# Sequence changes in a minibinder against a NifU N-terminal domain protein

The target is the NIF system FeS cluster assembly NifU N-terminal domain-containing protein.

Target sequence: MNTQTPWAYTETVKDHFFSPRNFLRDGENFDSDGTGVVGSPACGDVMMVAIQVRDNRVAACRWRTFGCASAIASTSMMSVMATEDGGMPLTRAKRIKPEEILERLGGLPERKFHCSVLGQEALREAVLDYEASHE

Starting binder sequence: QKLSWDELMRLVRAKFKEVKDAKDWDAFKQFARDLMKENEFSEDMQKFYLDMVSDLIKFYEKE

Computed backbone of the complex, before any changes:
């Protein structure tokens, strides 16, 4: 069908773009146990992920970005993956691969793949930040 | 609806780079608000977008 091209957004991508999960709204309080920031705010390319940790698992994963549709959708999906089923173990969260996120989204256009890595990189940095501060 | 989200983001990034050194955030926010209305995004998408604009300013100010 007409949405079958490798460059077209899937329905899952559109869902996560228009209804992003775990987005941290301006003014919302979130007591972060670890925060990761990647990209360059000076260039208008930034991704922030903040996590809460319980029992060595990601209990909450909130994020903010100034990013393209692919960055928004991929980070939204990643935040669901990180927190489903009682939370992702920290060792797993540090090693989540962009390909896993893309599989759950049903793919992204190849030219947008770079944008899809910002969320998982920020998550890795958030876990490292937690580990540096707590053990 | 006239511009895709990605084209819209390109314009907003360009405006940000234009005004960030002077920190003319009122001009930046107004530009972003006008652009969303011109492209007829839903109220929910406008709120999400304005949250993103505020986020960019906050991260830049903290650096």
């Amino acid at each position: 069908m007409n949405t079958q091209t490798p460059w077209a957004y899937t329905e899952t991508v559109k869902d996560h773009f228009f209804s992003p999960r775990n987005f941290l709204r301006d003014g919302e309080n979130f007591d972060s146990d670890g925060t990761g920031v990647v990209g360059s705010p000076a260039c208008g390319d930034v991704m922030m992920v903040a996590i809460q940790v319980r029992d060595n698992r990601v209990a909450a994963c909130r994020w903010r970005t100034f990013g393209c549709a692919s960055a928004i959708a991929s980070t939204s999906m990643m935040s669901v993956m990180a927190t489903e089923d009682g939370g992702m173990p920290l060792t797993r969260a540090k090693r989540i691969k962009p390909e896993e996120i893309l599989e759950r989204l049903g793919g992204l256009p190849e030219r947008k793949f770079h944008c899809s890595v910002l969320g998982q990189e920020a998550l890795r940095e958030a876990v490292l930040d937690y580990e540096a501060s707590h053990e | 609806q006239k511009l895709s989200w990605d084209e819209l983001m390109r314009l907003v990034r360009a405006k940000f780079k234009e005004v960030k050194d002077a920190k003319d955030w009122d001009a930046f926010k107004q530009f972003a608000r006008d652009l969303m209305k011109e492209n007829e995004f839903s109220e929910d998408m406008q709120k999400f977008y304005l949250d993103m604009v505020s986020d960019l300013i906050k991260f830049y100010e903290k650096e």

Every structure and effect on binding described here comes from calculation, not experiment.

## Helix 3 and the start of helix 1

Trial 1 gives the starting binder glutamine in place of Lys17, phenylalanine in place of Asp55 and methionine in place of Phe59. The result is a far better predicted binder and becomes the parent sequence, the running best on which trials are built and judged. The starting binder has no reliable placement on the target. Now Phe55 lies against target Val46, Met48, Arg64 and Thr65, Met59 meets target Val37, Pro41 and Val46, and Gln17 hydrogen-bonds to the backbone of target Ala42. A ring probably suits the largely nonpolar patch at position 55 better than a carboxylate, although no change is tested alone.

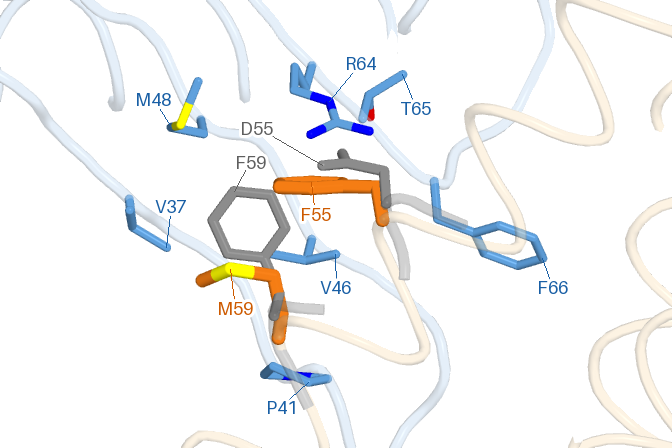
Methionine in place of Phe59 and phenylalanine in place of Asp55, with old side chains gray, new ones orange and target residues, including Val37, Val46 and Met48, blue. Each close-up shows one of several predicted models, with close polar atoms joined by dashes; the text counts only contacts that most of the models share.

Trial 2 puts tyrosine in place of Trp5, glutamate in place of Asp51 and glutamine in place of Glu63. The modelled interaction gets much stronger, and all three changes are carried forward. Tyr5 reproduces the tryptophan's contacts with target Phe17, Cys68, Ala69 and Ile72 and its hydrogen bond to the Gly67 backbone. Glu51 keeps the salt bridge to target Arg25, leaves Phe23 and gains a hydrogen bond to the Asp26 backbone. Gln63 stays peripheral, while binder Tyr49 comes against target Phe66. These modest differences do not clearly explain so large a gain.

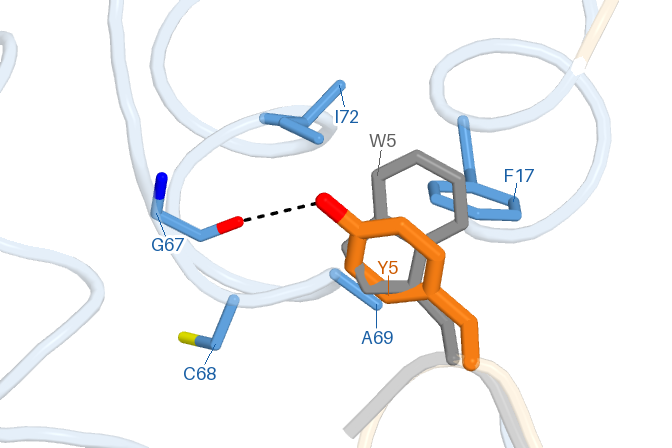
Tyrosine in place of Trp5, beside target Phe17, Gly67 and Ile72.

With aspartate in place of Glu51, alanine in place of Met52 and glycine in place of Leu56, trial 3 is far inferior by the score. Met52 covers target Phe23, Thr65, Phe66 and Ile72, and Leu56 covers target Pro41, Gly44 and Phe66, whereas their small replacements only graze the surface. Asp51 retains the salt bridge. Lost nonpolar packing is the likely cause, and glycine may also loosen the helix.

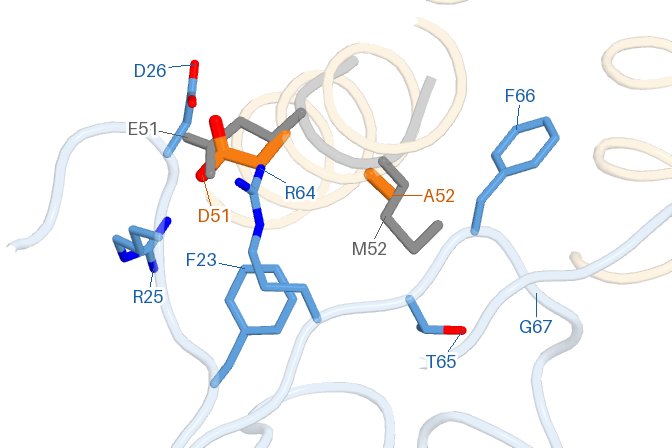
Aspartate in place of Glu51 and alanine in place of Met52, near target Phe23, Arg25 and Phe66.

Trial 4 carries isoleucine in place of Asp6, tyrosine in place of Phe55 and glutamate in place of Leu56. It is strongly disfavored by the calculation, which finds no dependable binding position. In the parent sequence, Asp6 pairs with target Lys112 and hydrogen-bonds to target Tyr9 and the Ala69 backbone. An isoleucine side chain can do neither, and the other changes bring polar groups to largely nonpolar sites, so any of the three could contribute.

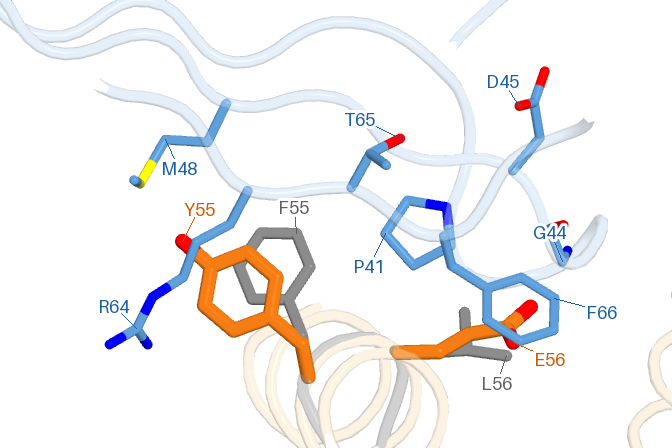
Tyrosine in place of Phe55 and glutamate in place of Leu56, overlaid on the parent's pose near target Pro41, Met48 and Phe66.

## The surface around target Phe66

In trial 5, the binder has glutamine in place of Arg13, tryptophan in place of Tyr49 and serine in place of Leu56. It is predicted to bind more weakly. Arg13's salt bridge to target Asp45 becomes a hydrogen bond, and its bond to the target Gly44 backbone disappears. Trp49 loses the tyrosine's contact with target Phe66, and Ser56 falls short of Gly44. The cost may be spread over all three sites.

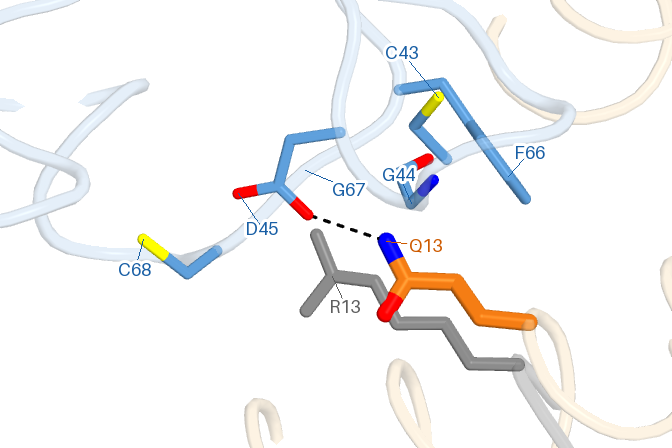
Glutamine in place of Arg13, with target Gly44, Asp45 and Phe66.

Trial 6 combines glutamine in place of Tyr5, arginine in place of Met52 and isoleucine in place of Met59, giving a poorer predicted binder. Of the tyrosine's partners, Gln5 keeps only target Phe17, and Ile59 no longer reaches target Val37. Arg52 touches the same residues as methionine, but its charge is probably ill suited to such nonpolar surroundings.

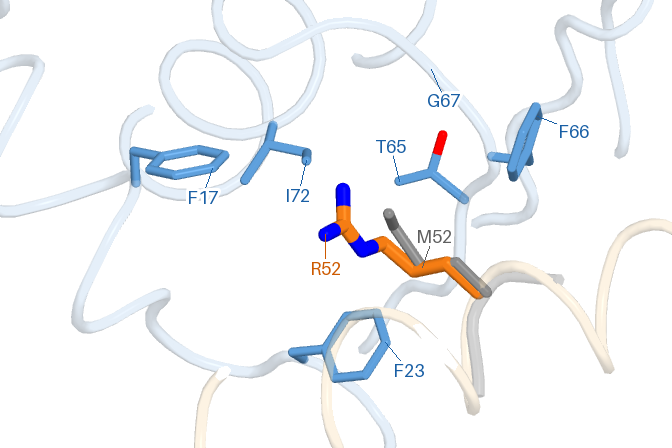
Arginine in place of Met52, among target Phe23, Phe66 and Ile72.

Trial 7 introduces tyrosine in place of Asp6, tryptophan in place of Gln17 and tyrosine in place of Glu51. The variant is far inferior by the score and cannot be placed with confidence. Bulky rings replace the polar side chains that engage target Lys112, Ala42 and Arg25, so lost charge pairing and crowding are both plausible causes.

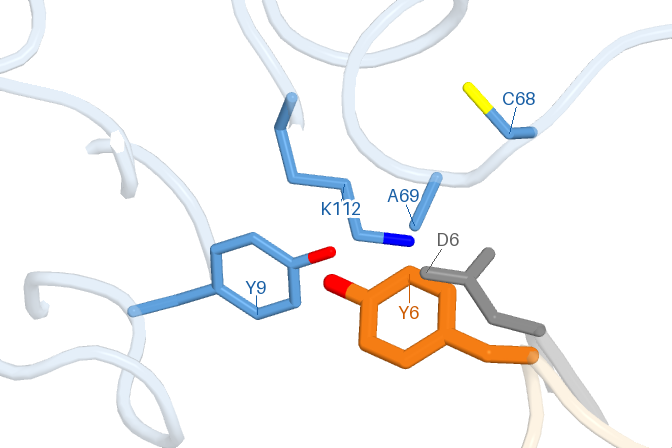
Tyrosine in place of Asp6, superimposed on the parent's pose beside target Tyr9, Ala69 and Lys112.

## The target loop at Arg25 and neighboring surfaces

Trial 8 has isoleucine in place of Leu3 and leucine in place of Phe48. It is favored by the calculation and becomes the parent sequence. Neither residue at position 3 makes lasting contact with the target. Phe48 rests on target Pro20, Phe23 and Ile72, while Leu48 rests on Phe23 and Arg25. The smaller side chain may fit this loop more comfortably, though an indirect effect from position 3 remains possible.

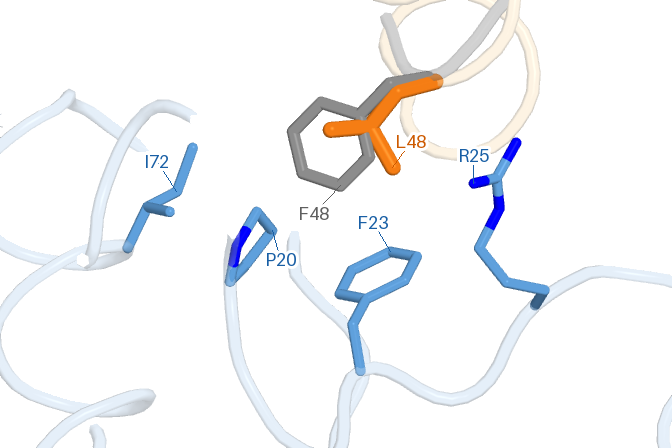
Leucine in place of Phe48, with target Pro20, Phe23, Arg25 and Ile72.

Trial 9 tests glutamine in place of Glu51, arginine in place of Met52 and methionine in place of Leu56. The modelled interaction gets weaker. Neutral Gln51 keeps the bond to the target Asp26 backbone but loses the Arg25 salt bridge. Arg52 retains only target Ile72, and Met56 loses target Gly44. Both charge pairing and packing appear to suffer.

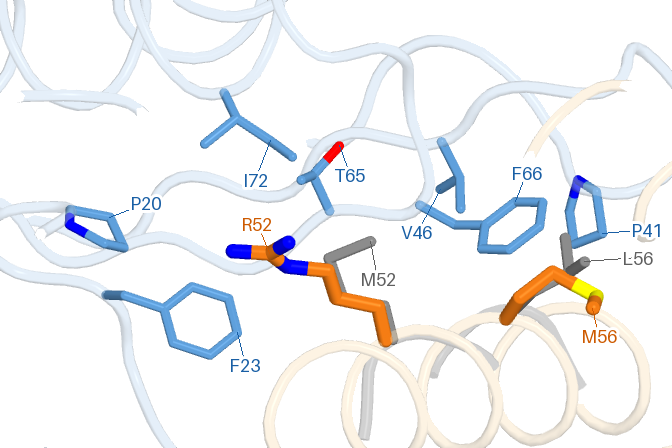
Arginine in place of Met52 and methionine in place of Leu56, near target Pro41, Phe66 and Ile72.

Leucine in place of Val12, lysine in place of Arg13 and asparagine in place of Gln17 leave trial 10 about level by the score, and the parent sequence stays. Lys13 trades the arginine's bonds to target Gly44 and Asp45 for contact with Phe66. Leu12 and Asn17 only brush target Phe66 and Ala42, respectively. Binder Tyr5 shifts from target Gly67, Cys68 and Ala69 toward Phe18. Either the lost bonds are worth little or the new packing offsets them.

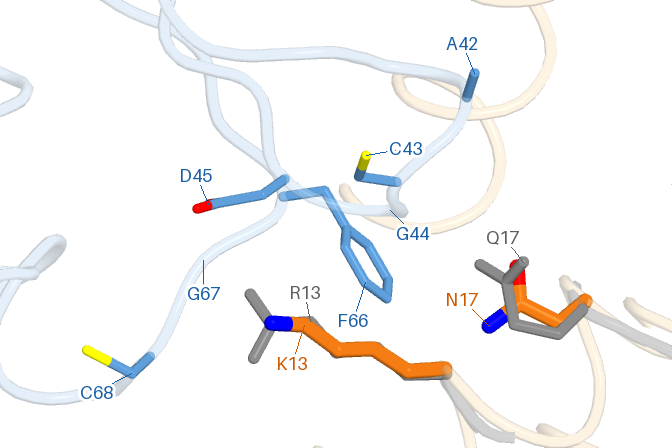
Lysine in place of Arg13 and asparagine in place of Gln17, beside target Ala42, Asp45 and Phe66.

Trial 11 uses asparagine in place of Tyr5, glutamate in place of Lys47 and glutamine in place of Met52, and is inferior by the score. Glu47 turns a like-charge approach to target Arg25 into a salt bridge. However, Asn5 reaches only target Phe17, and Gln52 gives up target Phe23 and Ile72 while bonding to the Gly67 backbone. The new polar contacts apparently cannot repay the lost packing.

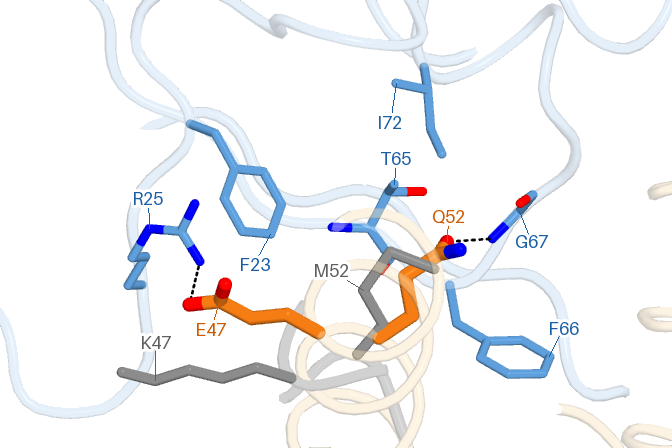
Glutamine in place of Met52 and glutamate in place of Lys47, with target Phe23, Arg25 and Gly67.

Trial 12, with asparagine in place of Met52 and isoleucine in place of Tyr60, is predicted to bind much more weakly. Ile60 preserves contact with target Pro41 and Ala42, whereas Asn52 keeps target Thr65 and Phe66 but loses Phe23 and Ile72. This suggests that position 52 needs length and nonpolar character, although the loss of the Tyr60 ring may also matter.

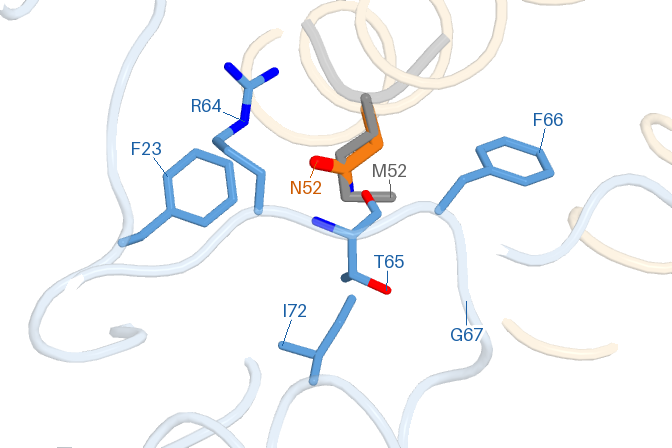
Asparagine in place of Met52, near target Phe23, Thr65, Phe66 and Ile72.

Trial 13 pairs leucine in place of Val12 with aspartate in place of Glu51. Predicted binding is essentially unchanged, and neither change is kept. Leu12 meets target Phe66 as valine does. Asp51 loses the bond to the target Asp26 backbone but gains Phe23 and still pairs with Arg25, suggesting that charge matters more than length here.

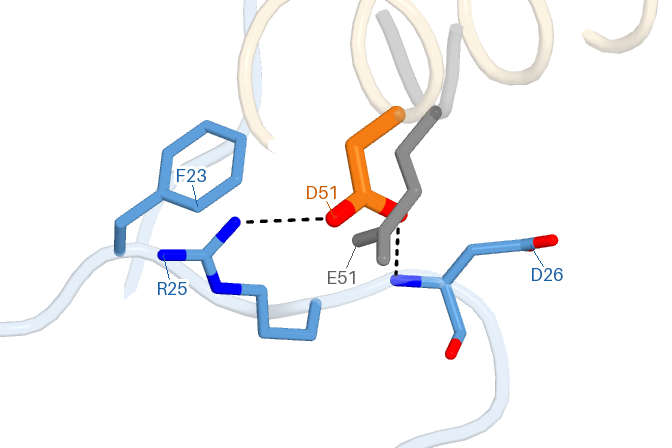
Aspartate in place of Glu51, beside target Phe23, Arg25 and Asp26.

## Helix 1 and the target surface from Phe17 to Ala42

Trial 14 brings alanine in place of Tyr5, threonine in place of Arg13 and valine in place of Glu51. It is a far poorer predicted binder, with no well-defined bound arrangement. The changes remove the ring that covers target Phe17 and Ile72 and the charges that pair with target Asp45 and Arg25. Their separate costs cannot be resolved.

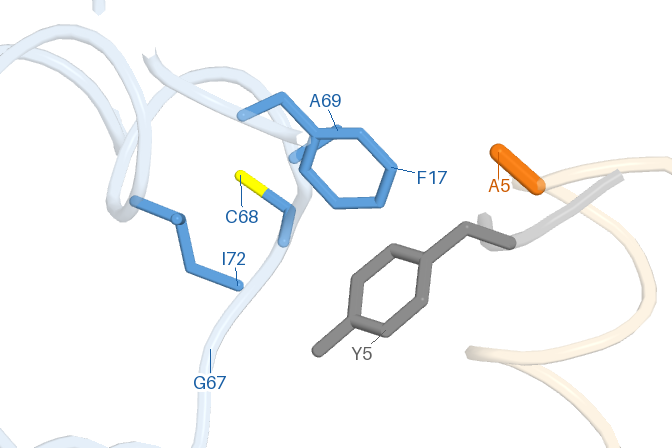
Alanine in place of Tyr5, overlaid on the parent's pose with target Phe17, Gly67 and Ile72.

In trial 15, methionine in place of Phe16 and valine in place of Gln17 are together disfavored by the calculation. Phe16 lies over target Ala42 and Gly44, while Met16 merely skims Pro41. Val17 has no side-chain group to bond to the target Ala42 backbone and loses steady contact. Together they seem to loosen helix 1's hold on this segment.

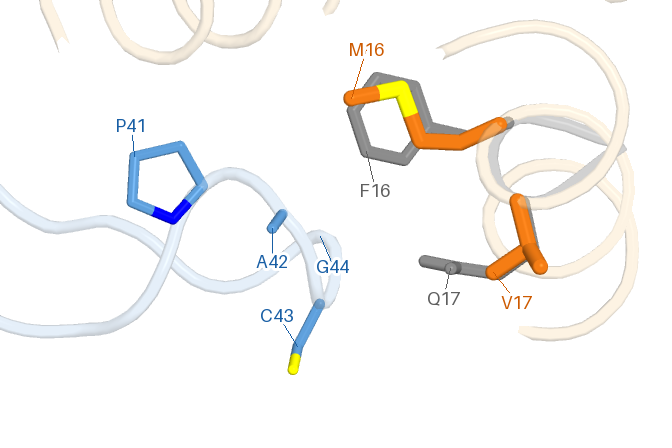
Methionine in place of Phe16 and valine in place of Gln17, near target Pro41, Ala42 and Gly44.

Trial 16 sets glutamine in place of Phe16 and arginine in place of Glu51. The modelled interaction gets much weaker, and the binder's position becomes uncertain. Judging from the parent sequence, Arg51 would face the like charge of target Arg25, while Gln16 would remove the aromatic cover from target Ala42 and Gly44.

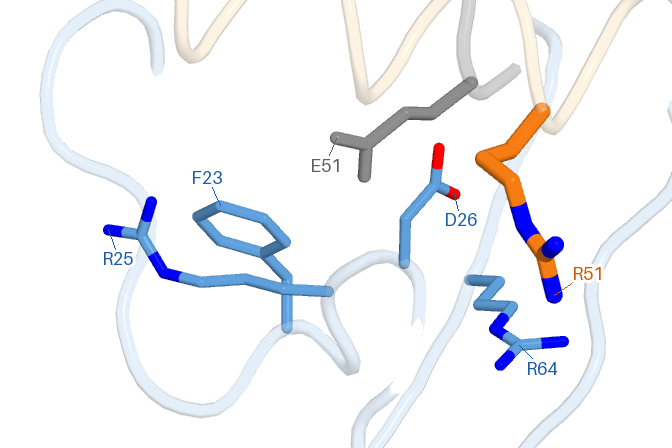
Arginine in place of Glu51, superimposed on the parent's pose near target Arg25, Asp26 and Arg64.

Trial 17 contains leucine in place of Tyr5, leucine in place of Gln17 and valine in place of Met59. It is far inferior by the score. Leu5 holds only target Phe17, Leu17 loses the hydrogen bond to target Ala42, and Val59 misses target Val37. Binder Phe16 also leaves target Ala42 and Gly44. Nonpolar character alone seems insufficient without suitable reach and hydrogen bonding.

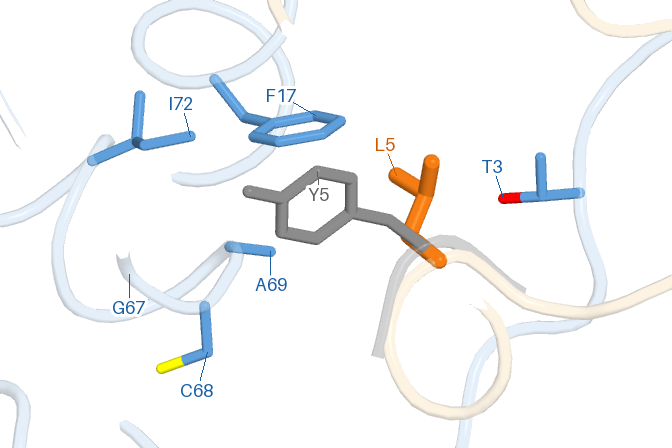
Leucine in place of Tyr5, with target Phe17, Gly67, Ala69 and Ile72.

## The whole interface

The best design overall is that of trial 8, which also carries the changes from trials 1 and 2. It is predicted to bind far more tightly than the starting binder.

Final binder sequence: QKISYDELMRLVRAKFQEVKDAKDWDAFKQFARDLMKENEFSEDMQKLYLEMVSFLIKMYEKQ

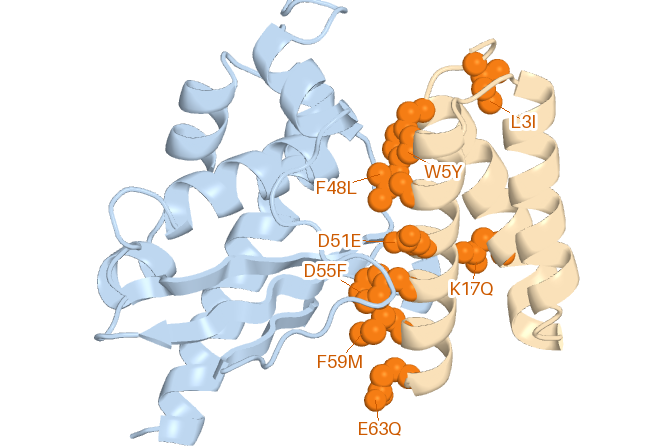
The final complex, with the target pale blue, the binder pale orange and side chains that differ from the start as orange spheres.

The predictions favor a nonpolar face on binder helix 3: Leu48 and Met52 by target Phe23, Met52 and Leu56 on Phe66, Phe55 on Val46 and Met48, and Met59 reaching Val37. On binder helix 1 they favor aromatic rings at position 5, by target Phe17, and at position 16, over target Ala42 and Gly44.

Around this core, the favored designs have aspartate at binder position 6 for target Lys112 and either acidic residue at 51 for target Arg25. They also have arginine or lysine at 13 and an amide side chain at 17.

The calculations argue against small, polar or charged residues at binder positions 52 and 56, shorter branched ones at 59, loss of the rings at 5 and 16, nonpolar residues at 17 and removal of the acids at 6 and 51. Because every trial combines changes, each of these preferences is an inference from the series as a whole.